User: The target is a sensory rhodopsin transducer from Hymenobacteraceae, possibly a single domain of it, and the binder is an 82-residue minibinder.

Target sequence: MKSKTYGKKSWAFAGGCIPVDSTGKEPDYVSQEVLSILNTTPEEALVQLTFFYTDKEPVGGYEIKVAPQRIRMFSINDLIDPQAVPLGVPYGGVLESNVPVVVQLTRQHTGQSALALMGITVYQADGNS

Starting binder: SSPEERRDARRVLREARRLARRAERDPRGRLNHLREIAQKIVQFGRKFGEEAMDAAAARVRREAGLSEENAAVVLYYLARRN

The two are predicted to dock like this:
Amino acid sequence: MKSKTYGKKSWAFAGGCIPVDSTGKEPDYVSQEVLSILNTTPEEALVQLTFFYTDKEPVGGYEIKVAPQRIRMFSINDLIDPQAVPLGVPYGGVLESNVPVVVQLTRQHTGQSALALMGITVYQADGNS
Amino acid sequence: SSPEERRDARRVLREARRLARRAERDPRGRLNHLREIAQKIVQFGRKFGEEAMDAAAARVRREAGLSEENAAVVLYYLARRN
């Protein structure tokens, strides 16, 4: 019996920007952008990220692993190796995975008088043509 | 430790001192400056290993002129790195 496949191996997003302002102190209530990666497959997902900026060269070399049949959520704020993604700077990114995954980018902006959450559209891309 | 490791550790501390001062006088850039301190410590650790990284982090915590609050932020990002 064939299992249903969810997601794609290639993704891109263009609307990244981590808010500088936060309501609370680190680590509590910090404005952040959260990347969520769902791996529904029986194999480990090996995910590579590359970030693109308005006025400097892309930065790659970010490796994220997601266990079989798990979700992993992490703040892009925490990605400081090989290079920190600066707060307050527009960025885009591409994501490549060895297995199909489902990807969402969420922004939490705590610098407002109330907490605000937004989903950022992540484009399913087939970058290997 | 090697002479290169000790020289680079002093450079990390010097840069951390500069960034710590910027974090105090530049509220909008504060988190970016503190994250850059963490980045430099991690880059040092890639070159010289985890023990060297831990020693550099401890020295930065003691000697970079970070407030307790700012030191906690640097350590937070060090702990959460990939």
């Amino acid at each position: 019996m064939k299992s249903k496949t969810y997601g794609k191996k290639s993704w891109a997003f263009a609307g990244g920007c981590i808010p500088v302002d936060s309501t609370g102190k680190e680590p509590d209530y910090v404005s952040q952008e959260v990347l969520s990666i769902l791996n529904t497959t029986p194999e480990e997902a090996l995910v590579q990220l590359t970030f693109f900026y308005t006025d400097k060269e892309p930065v790659g070399g970010y490796e994220i692993k997601v266990a079989p049949q798990r979700i992993r959520m992490f703040s892009i704020n925490d990605l400081i190796d090989p290079q920190a993604v600066p707060l307050g700077v527009p960025y885009g990114g591409v994501l490549e995975s060895n297995v199909p995954v489902v990807v969402q980018l969420t922004r939490q902006h705590t610098g407002q008088s109330a907490l605000a959450l937004m989903g950022i559209t992540v484009y399913q891309a087939d970058g290997n043509s | 430790s090697s002479p290169e490791e000790r020289r680079d550790a002093r450079r990390v501390l010097r840069e951390a001192r500069r960034l710590a001062r910027r974090a105090e006088r530049d509220p909008r850039g504060r988190l970016n400056h503190l994250r850059e301190i963490a980045q430099k410590i991690v880059q040092f650790g890639r070159k010289f290993g985890e023990e060297a990284m831990d020693a550099a982090a401890a020295r930065v915590r003691r000697e970079a002129g970070l407030s307790e609050e700012n030191a906690a932020v640097v350590l937070y990002y060090l702990a959460r790195r990939n």

Where is the site?

Advisor: It lies mostly on target loops, around E26 and P27 and along the stretch from N77 to L87, where acidic and nonpolar side chains mix. The binder faces it with helices 2 and 4. All structures and outcomes here are computed predictions, with no experimental measurement behind them.

User: Each candidate mutates the binder and is compared with the incumbent, the best design so far. What happens with R35→E and A38→L in helix 2?

Advisor: The pair is expected to reduce affinity sharply, and no reliable pose emerges. Binder R35 hydrogen-bonds to the backbone of target N77 and V85, which glutamate cannot do as a donor. Leucine might also crowd target I80, which A38 only grazes.

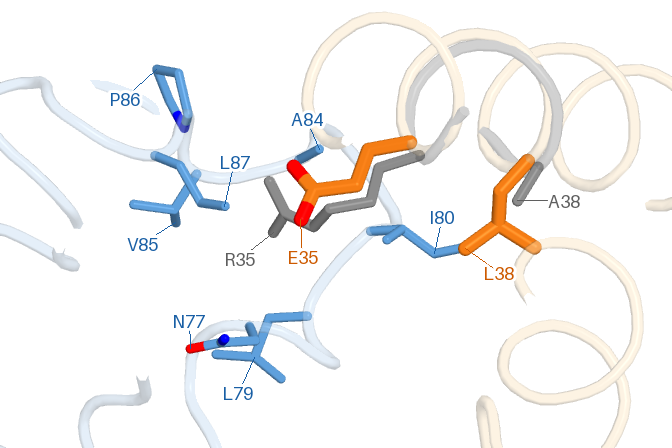
R35→E and A38→L overlaid on the incumbent's pose near target N77, I80 and V85, with old side chains gray, new ones orange and target residues blue. Dashes in these pictures mark polar contacts in a single prediction; the discussion ignores those that don't recur across predictions.

User: What about L31→F, N32→L and Y77→D?

Advisor: These are expected to reduce affinity greatly, leaving the binder's placement uncertain. The original residues lie against target L87 (L31 and N32) and N77, D78 and I80 (Y77). Aspartate could be repelled by target D78, but its effect isn't isolated.

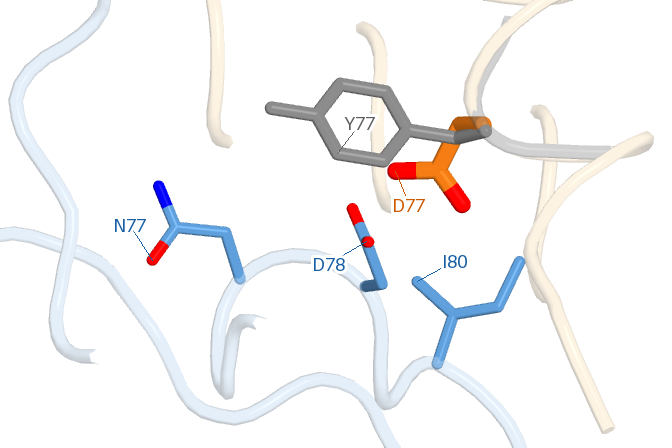
Y77→D overlaid on the incumbent's pose beside target N77, D78 and I80.

User: And N32→G alone?

Advisor: That is expected to reduce affinity severely, with no dependable pose. Binder N32, in helix 2, rests on target P86 and L87 and hydrogen-bonds to the L87 backbone. Glycine offers no side chain and may loosen the helix.

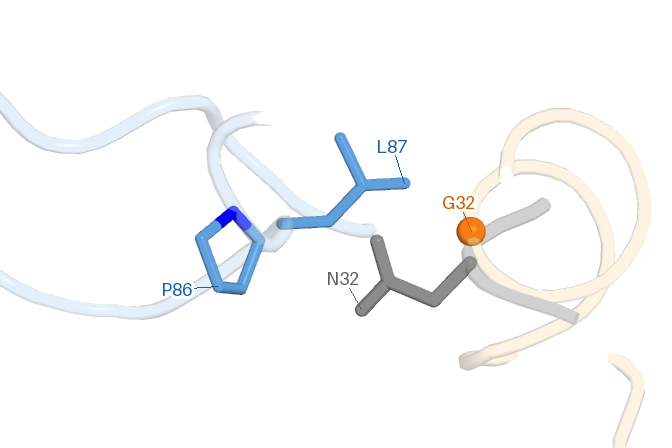
N32→G beside target P86 and L87.

User: How does N32→Y compare?

Advisor: It too is expected to reduce affinity greatly, and the pose is again unresolved. Since both removing and enlarging the side chain fare badly, the spot by target P86 and L87 probably suits something of asparagine's size and polarity.

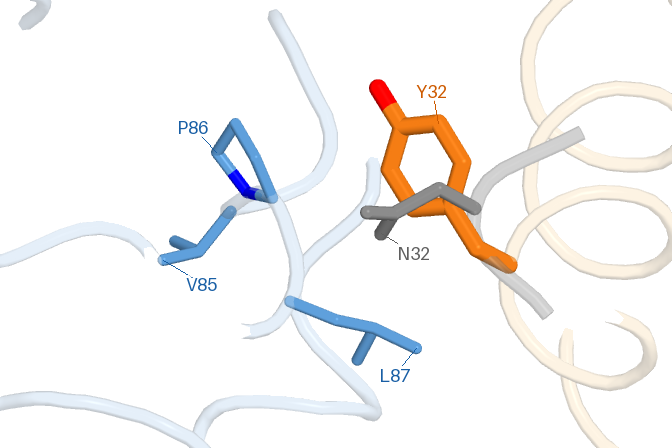
N32→Y near target V85, P86 and L87.

User: What does G29→Q do, in the loop before helix 2?

Advisor: It is expected to enhance affinity, and this candidate becomes the incumbent. Glycine has no stable contact, while glutamine brushes target V20 and L87. Such light contact explains little, though replacing glycine might also steady the loop.

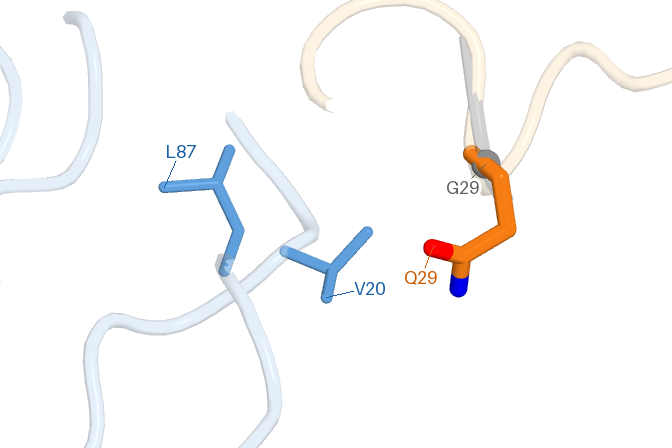
G29→Q near target V20 and L87.

User: How about N82→Q at the binder's C-terminus?

Advisor: Affinity is expected to stay about the same, so the incumbent remains. Either amide only skims target R72, and elsewhere binder V73 loses contact with target E26.

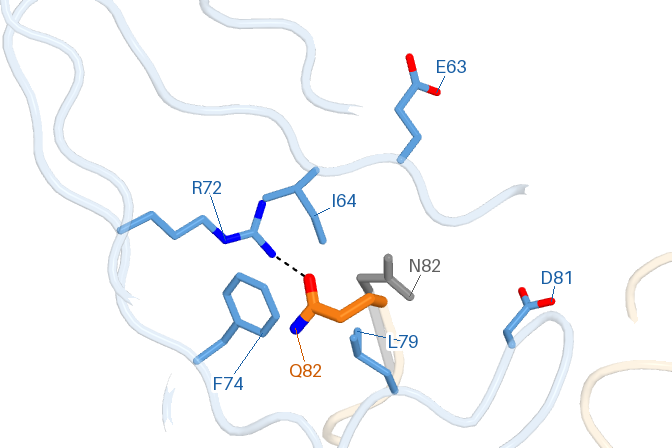
N82→Q near target I64, R72 and L79.

User: What comes of A72→D with Y76→G in helix 4?

Advisor: Together they are expected to enhance affinity greatly, and both carry forward. Binder Y76 gives up its contact with target P27, and neither new residue steadily touches the target. Elsewhere, binder L31, R35 and V42 gain contact with target V30, L87 and I80 respectively, while N32 leaves target P86. Removing the ring may let helix 2 settle differently, but neither mutation is tested alone.

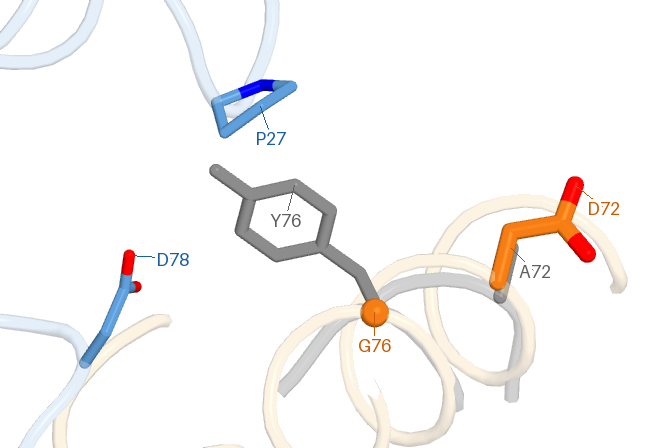
Y76→G and A72→D near target P27 and D78.

User: What about R30→K, L31→I and V42→L?

Advisor: Although conservative, they are expected to reduce affinity markedly. Lysine loses R30's salt bridge to target E26. Isoleucine keeps target L87 but loses E26 and V30, while L42 still meets target I80 and D81. Reach and shape seem to matter beyond chemical class.

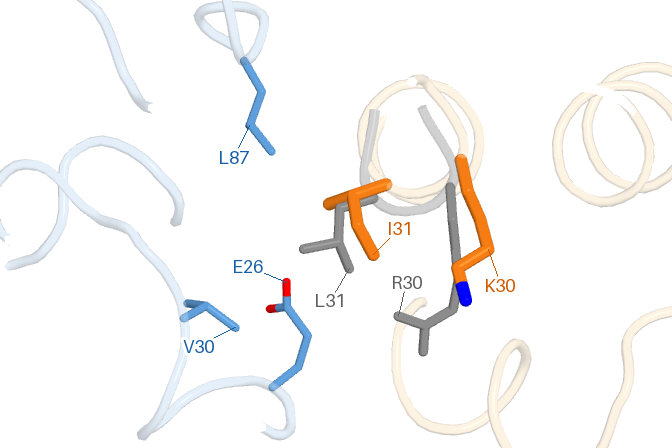
L31→I and R30→K near target E26, V30 and L87.

User: And F44→L in helix 2?

Advisor: It is expected to leave affinity essentially unchanged and isn't kept. Neither side chain has a lasting target contact. Binder L31 slips off target V30, apparently at little cost.

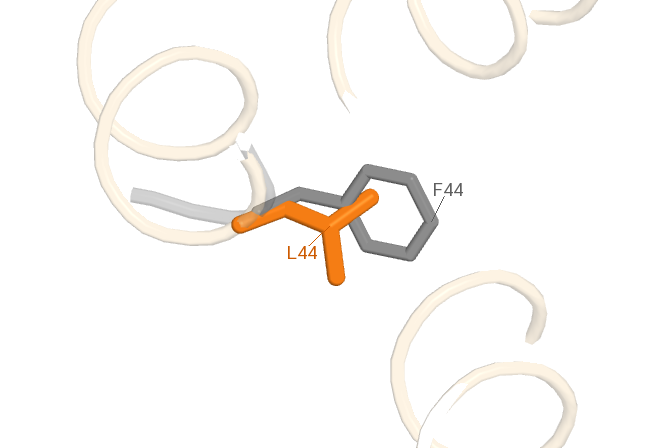
F44→L, with no target residue close enough to draw.

User: How do Q29→M, N32→T and A38→Y fare?

Advisor: They are expected to reduce affinity steeply, and no convincing pose forms. Binder Q29 and A38 only brush target V20 and I80, whereas N32 bonds to the target's L87 backbone. Earlier results make N32→T a suspect, though a bulky tyrosine could contribute.

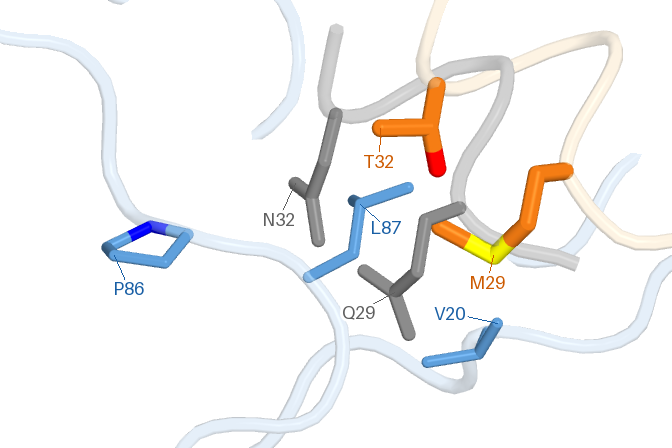
N32→T and Q29→M near target V20, P86 and L87.

User: What does N82→Q do on the present incumbent?

Advisor: Again, little change in affinity is expected, and the incumbent stands. The longer glutamine now hydrogen-bonds to target R72 and leans on L79. However, binder L31 and R46 lose contact with target V30 and P82, which may offset that gain.

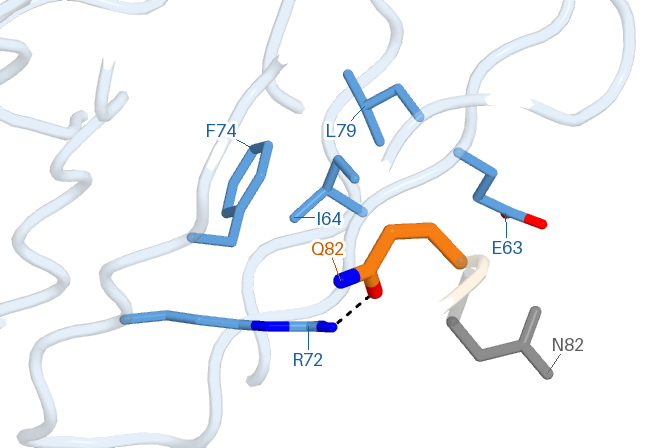
N82→Q near target R72, F74 and L79.

User: And N82→Q combined with V73→T and L78→I in helix 4?

Advisor: This set is expected to enhance affinity and gives a new incumbent. Threonine keeps valine's contact with target E26 and adds a hydrogen bond, a natural pairing of hydroxyl and carboxylate. Binder I78, like leucine, just grazes target I80. Binder Q82 bonds to target R72 and nestles against I64 and L79, while some helix 2 contacts fade. Since N82→Q alone is neutral, the gain probably needs at least one of its companions.

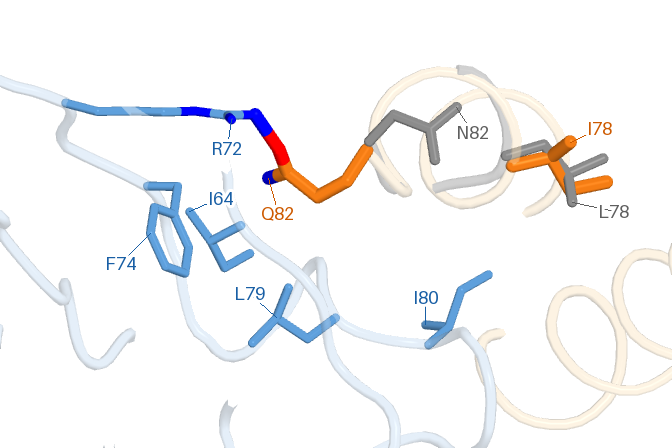
N82→Q and L78→I near target I64, R72, L79 and I80.

User: What happens with A38→F and R46→K in helix 2?

Advisor: They are expected to reduce affinity greatly, with no trustworthy pose. Binder R46 forms a salt bridge with target D81, and lysine keeps the charge but has less reach. Alternatively, phenylalanine may not fit beside target I80.

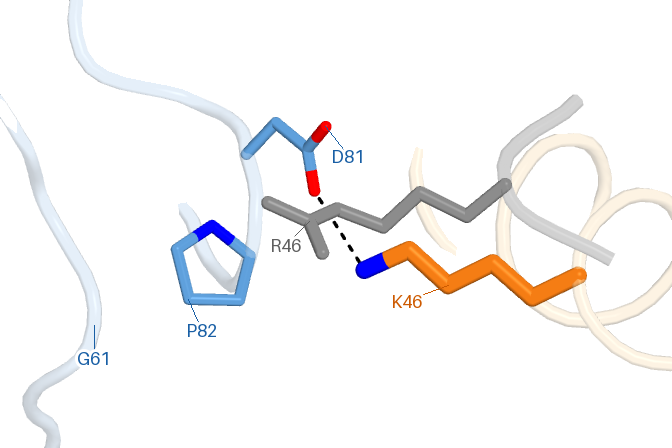
R46→K near target D81 and P82.

User: What about R30→F, R35→H and R46→A?

Advisor: The trio is expected to reduce affinity drastically, and the pose becomes uncertain. It removes the arginines that pair with target E26 and D81, plus the one bonding to the backbone of target N77 and V85. Histidine is probably too short to stand in there.

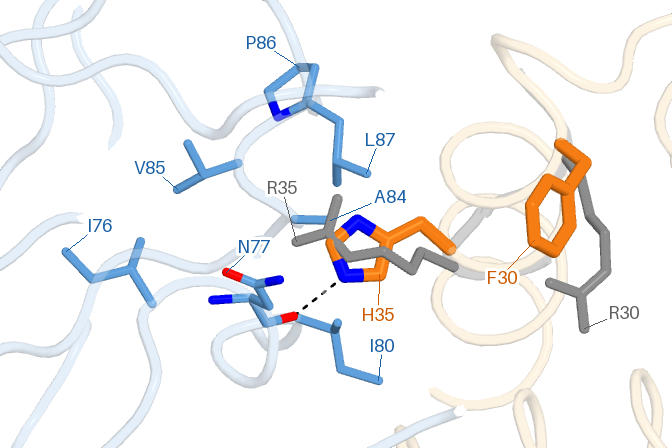
R35→H and R30→F, with target N77, V85 and L87.

User: And R28→K, R35→D and Q82→N?

Advisor: These are expected to reduce affinity heavily, without a credible pose. In the incumbent, binder loop residue R28 pairs with target D21, and Q82 reaches target R72. Both replacements are shorter, and aspartate cannot donate R35's hydrogen bonds to the target backbone. Any of these could matter.

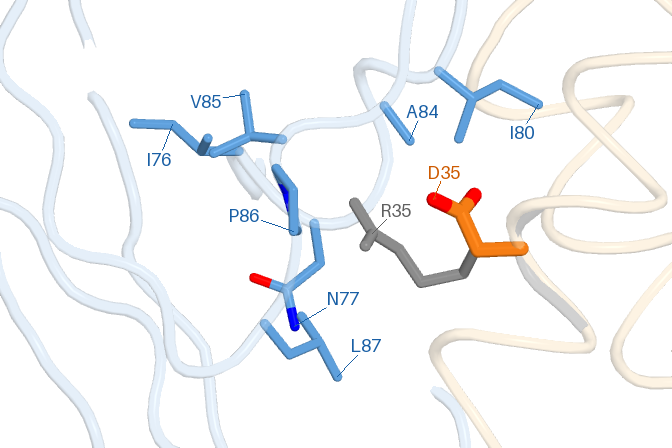
R35→D overlaid on the incumbent's pose near target N77, V85 and L87.

User: What does Q39→F do in helix 2?

Advisor: On its own it is expected to reduce affinity greatly. Glutamine rests on target Q83 and hydrogen-bonds to the A84 backbone. Phenylalanine lies against target P82 and Q83 but loses that bond, and binder Q43 loses its bond to the P82 backbone. Nonpolar contact apparently cannot replace these polar links.

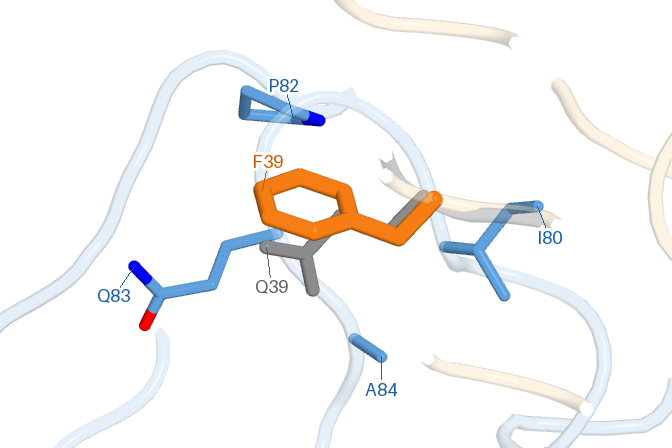
Q39→F beside target P82, Q83 and A84.

User: How about N32→D, V42→N and R80→F?

Advisor: The combination is expected to reduce affinity substantially. Aspartate, close to asparagine in shape, preserves its contacts, but N42 loosens valine's hold on target D81. Binder F80 touches target F74, D78 and L79 while giving up the D78 salt bridge. Binder Q39 also loses its bond to target A84, so the cost may be shared.

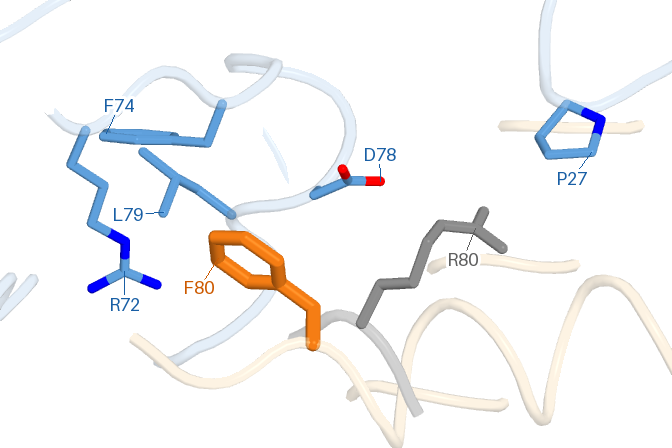
R80→F near target F74, D78 and L79.

User: What comes of L31→N, R46→M and R81→N?

Advisor: They are expected to reduce affinity considerably. Binder N31 keeps target L87 and gains a hydrogen bond to E26, and N81 still meets target I80. But uncharged methionine loses the salt bridge to target D81, and binder Q39 trades its bond to target A84 for one to P82. Those losses plausibly outweigh the gain.

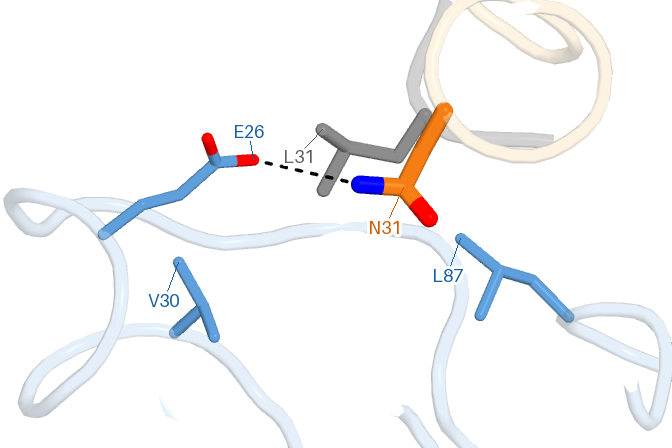
L31→N near target E26, V30 and L87.

User: And R30→Q, Y77→W and R80→F?

Advisor: This candidate is expected to reduce affinity sharply and has no well-defined pose. Neutral replacements cannot keep the salt bridges to target E26 and D78, and tryptophan may be too large where tyrosine meets target N77 and I80.

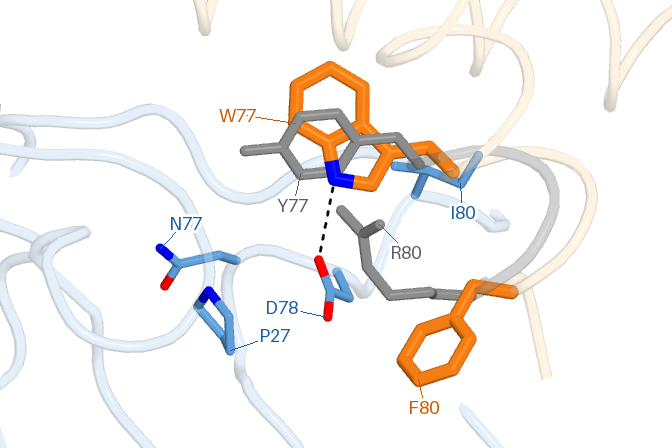
Y77→W and R80→F near target P27, N77, D78 and I80.

User: Which design comes out best?

Advisor: The one carrying G29→Q, A72→D, V73→T, Y76→G, L78→I and N82→Q. It is expected to enhance affinity greatly over the start, and its interface is predicted with confidence.

Final binder: SSPEERRDARRVLREARRLARRAERDPRQRLNHLREIAQKIVQFGRKFGEEAMDAAAARVRREAGLSEENADTVLGYIARRQ

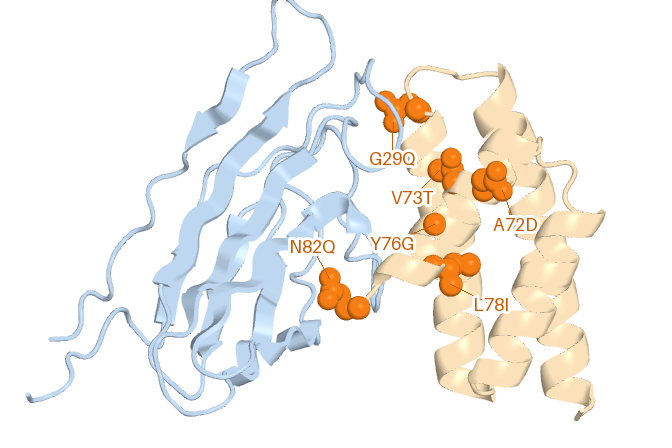
The final complex, with the target pale blue, the binder pale orange and side chains that differ from the start as orange spheres.

User: So what does this target want from a binder?

Advisor: The predictions favor polar side chains that meet the target's backbone: binder N32 at L87, R35 at N77 and V85, Q39 at A84, and Q43 at P82. The evidence is clearest for N32 and Q39, where single mutations are costly.

They also favor arginines facing the target's acids, with binder R28, R30, R46 and R80 pairing with D21, E26, D81 and D78 respectively. Those arginines change only alongside other mutations, so their individual worth is uncertain.

Binder L31 and Y77 supply nonpolar contact with target L87 and I80. At the edges, the predictions favor binder Q29, D72 together with G76, and T73 with I78 and Q82, where the hydroxyl and amide reach target E26 and R72.

They argue against glycine or a ring at binder position 32 and phenylalanine at 39. More tentatively, avoid bulk at 38, acids at 35, and trading the interface arginines away, even for lysine.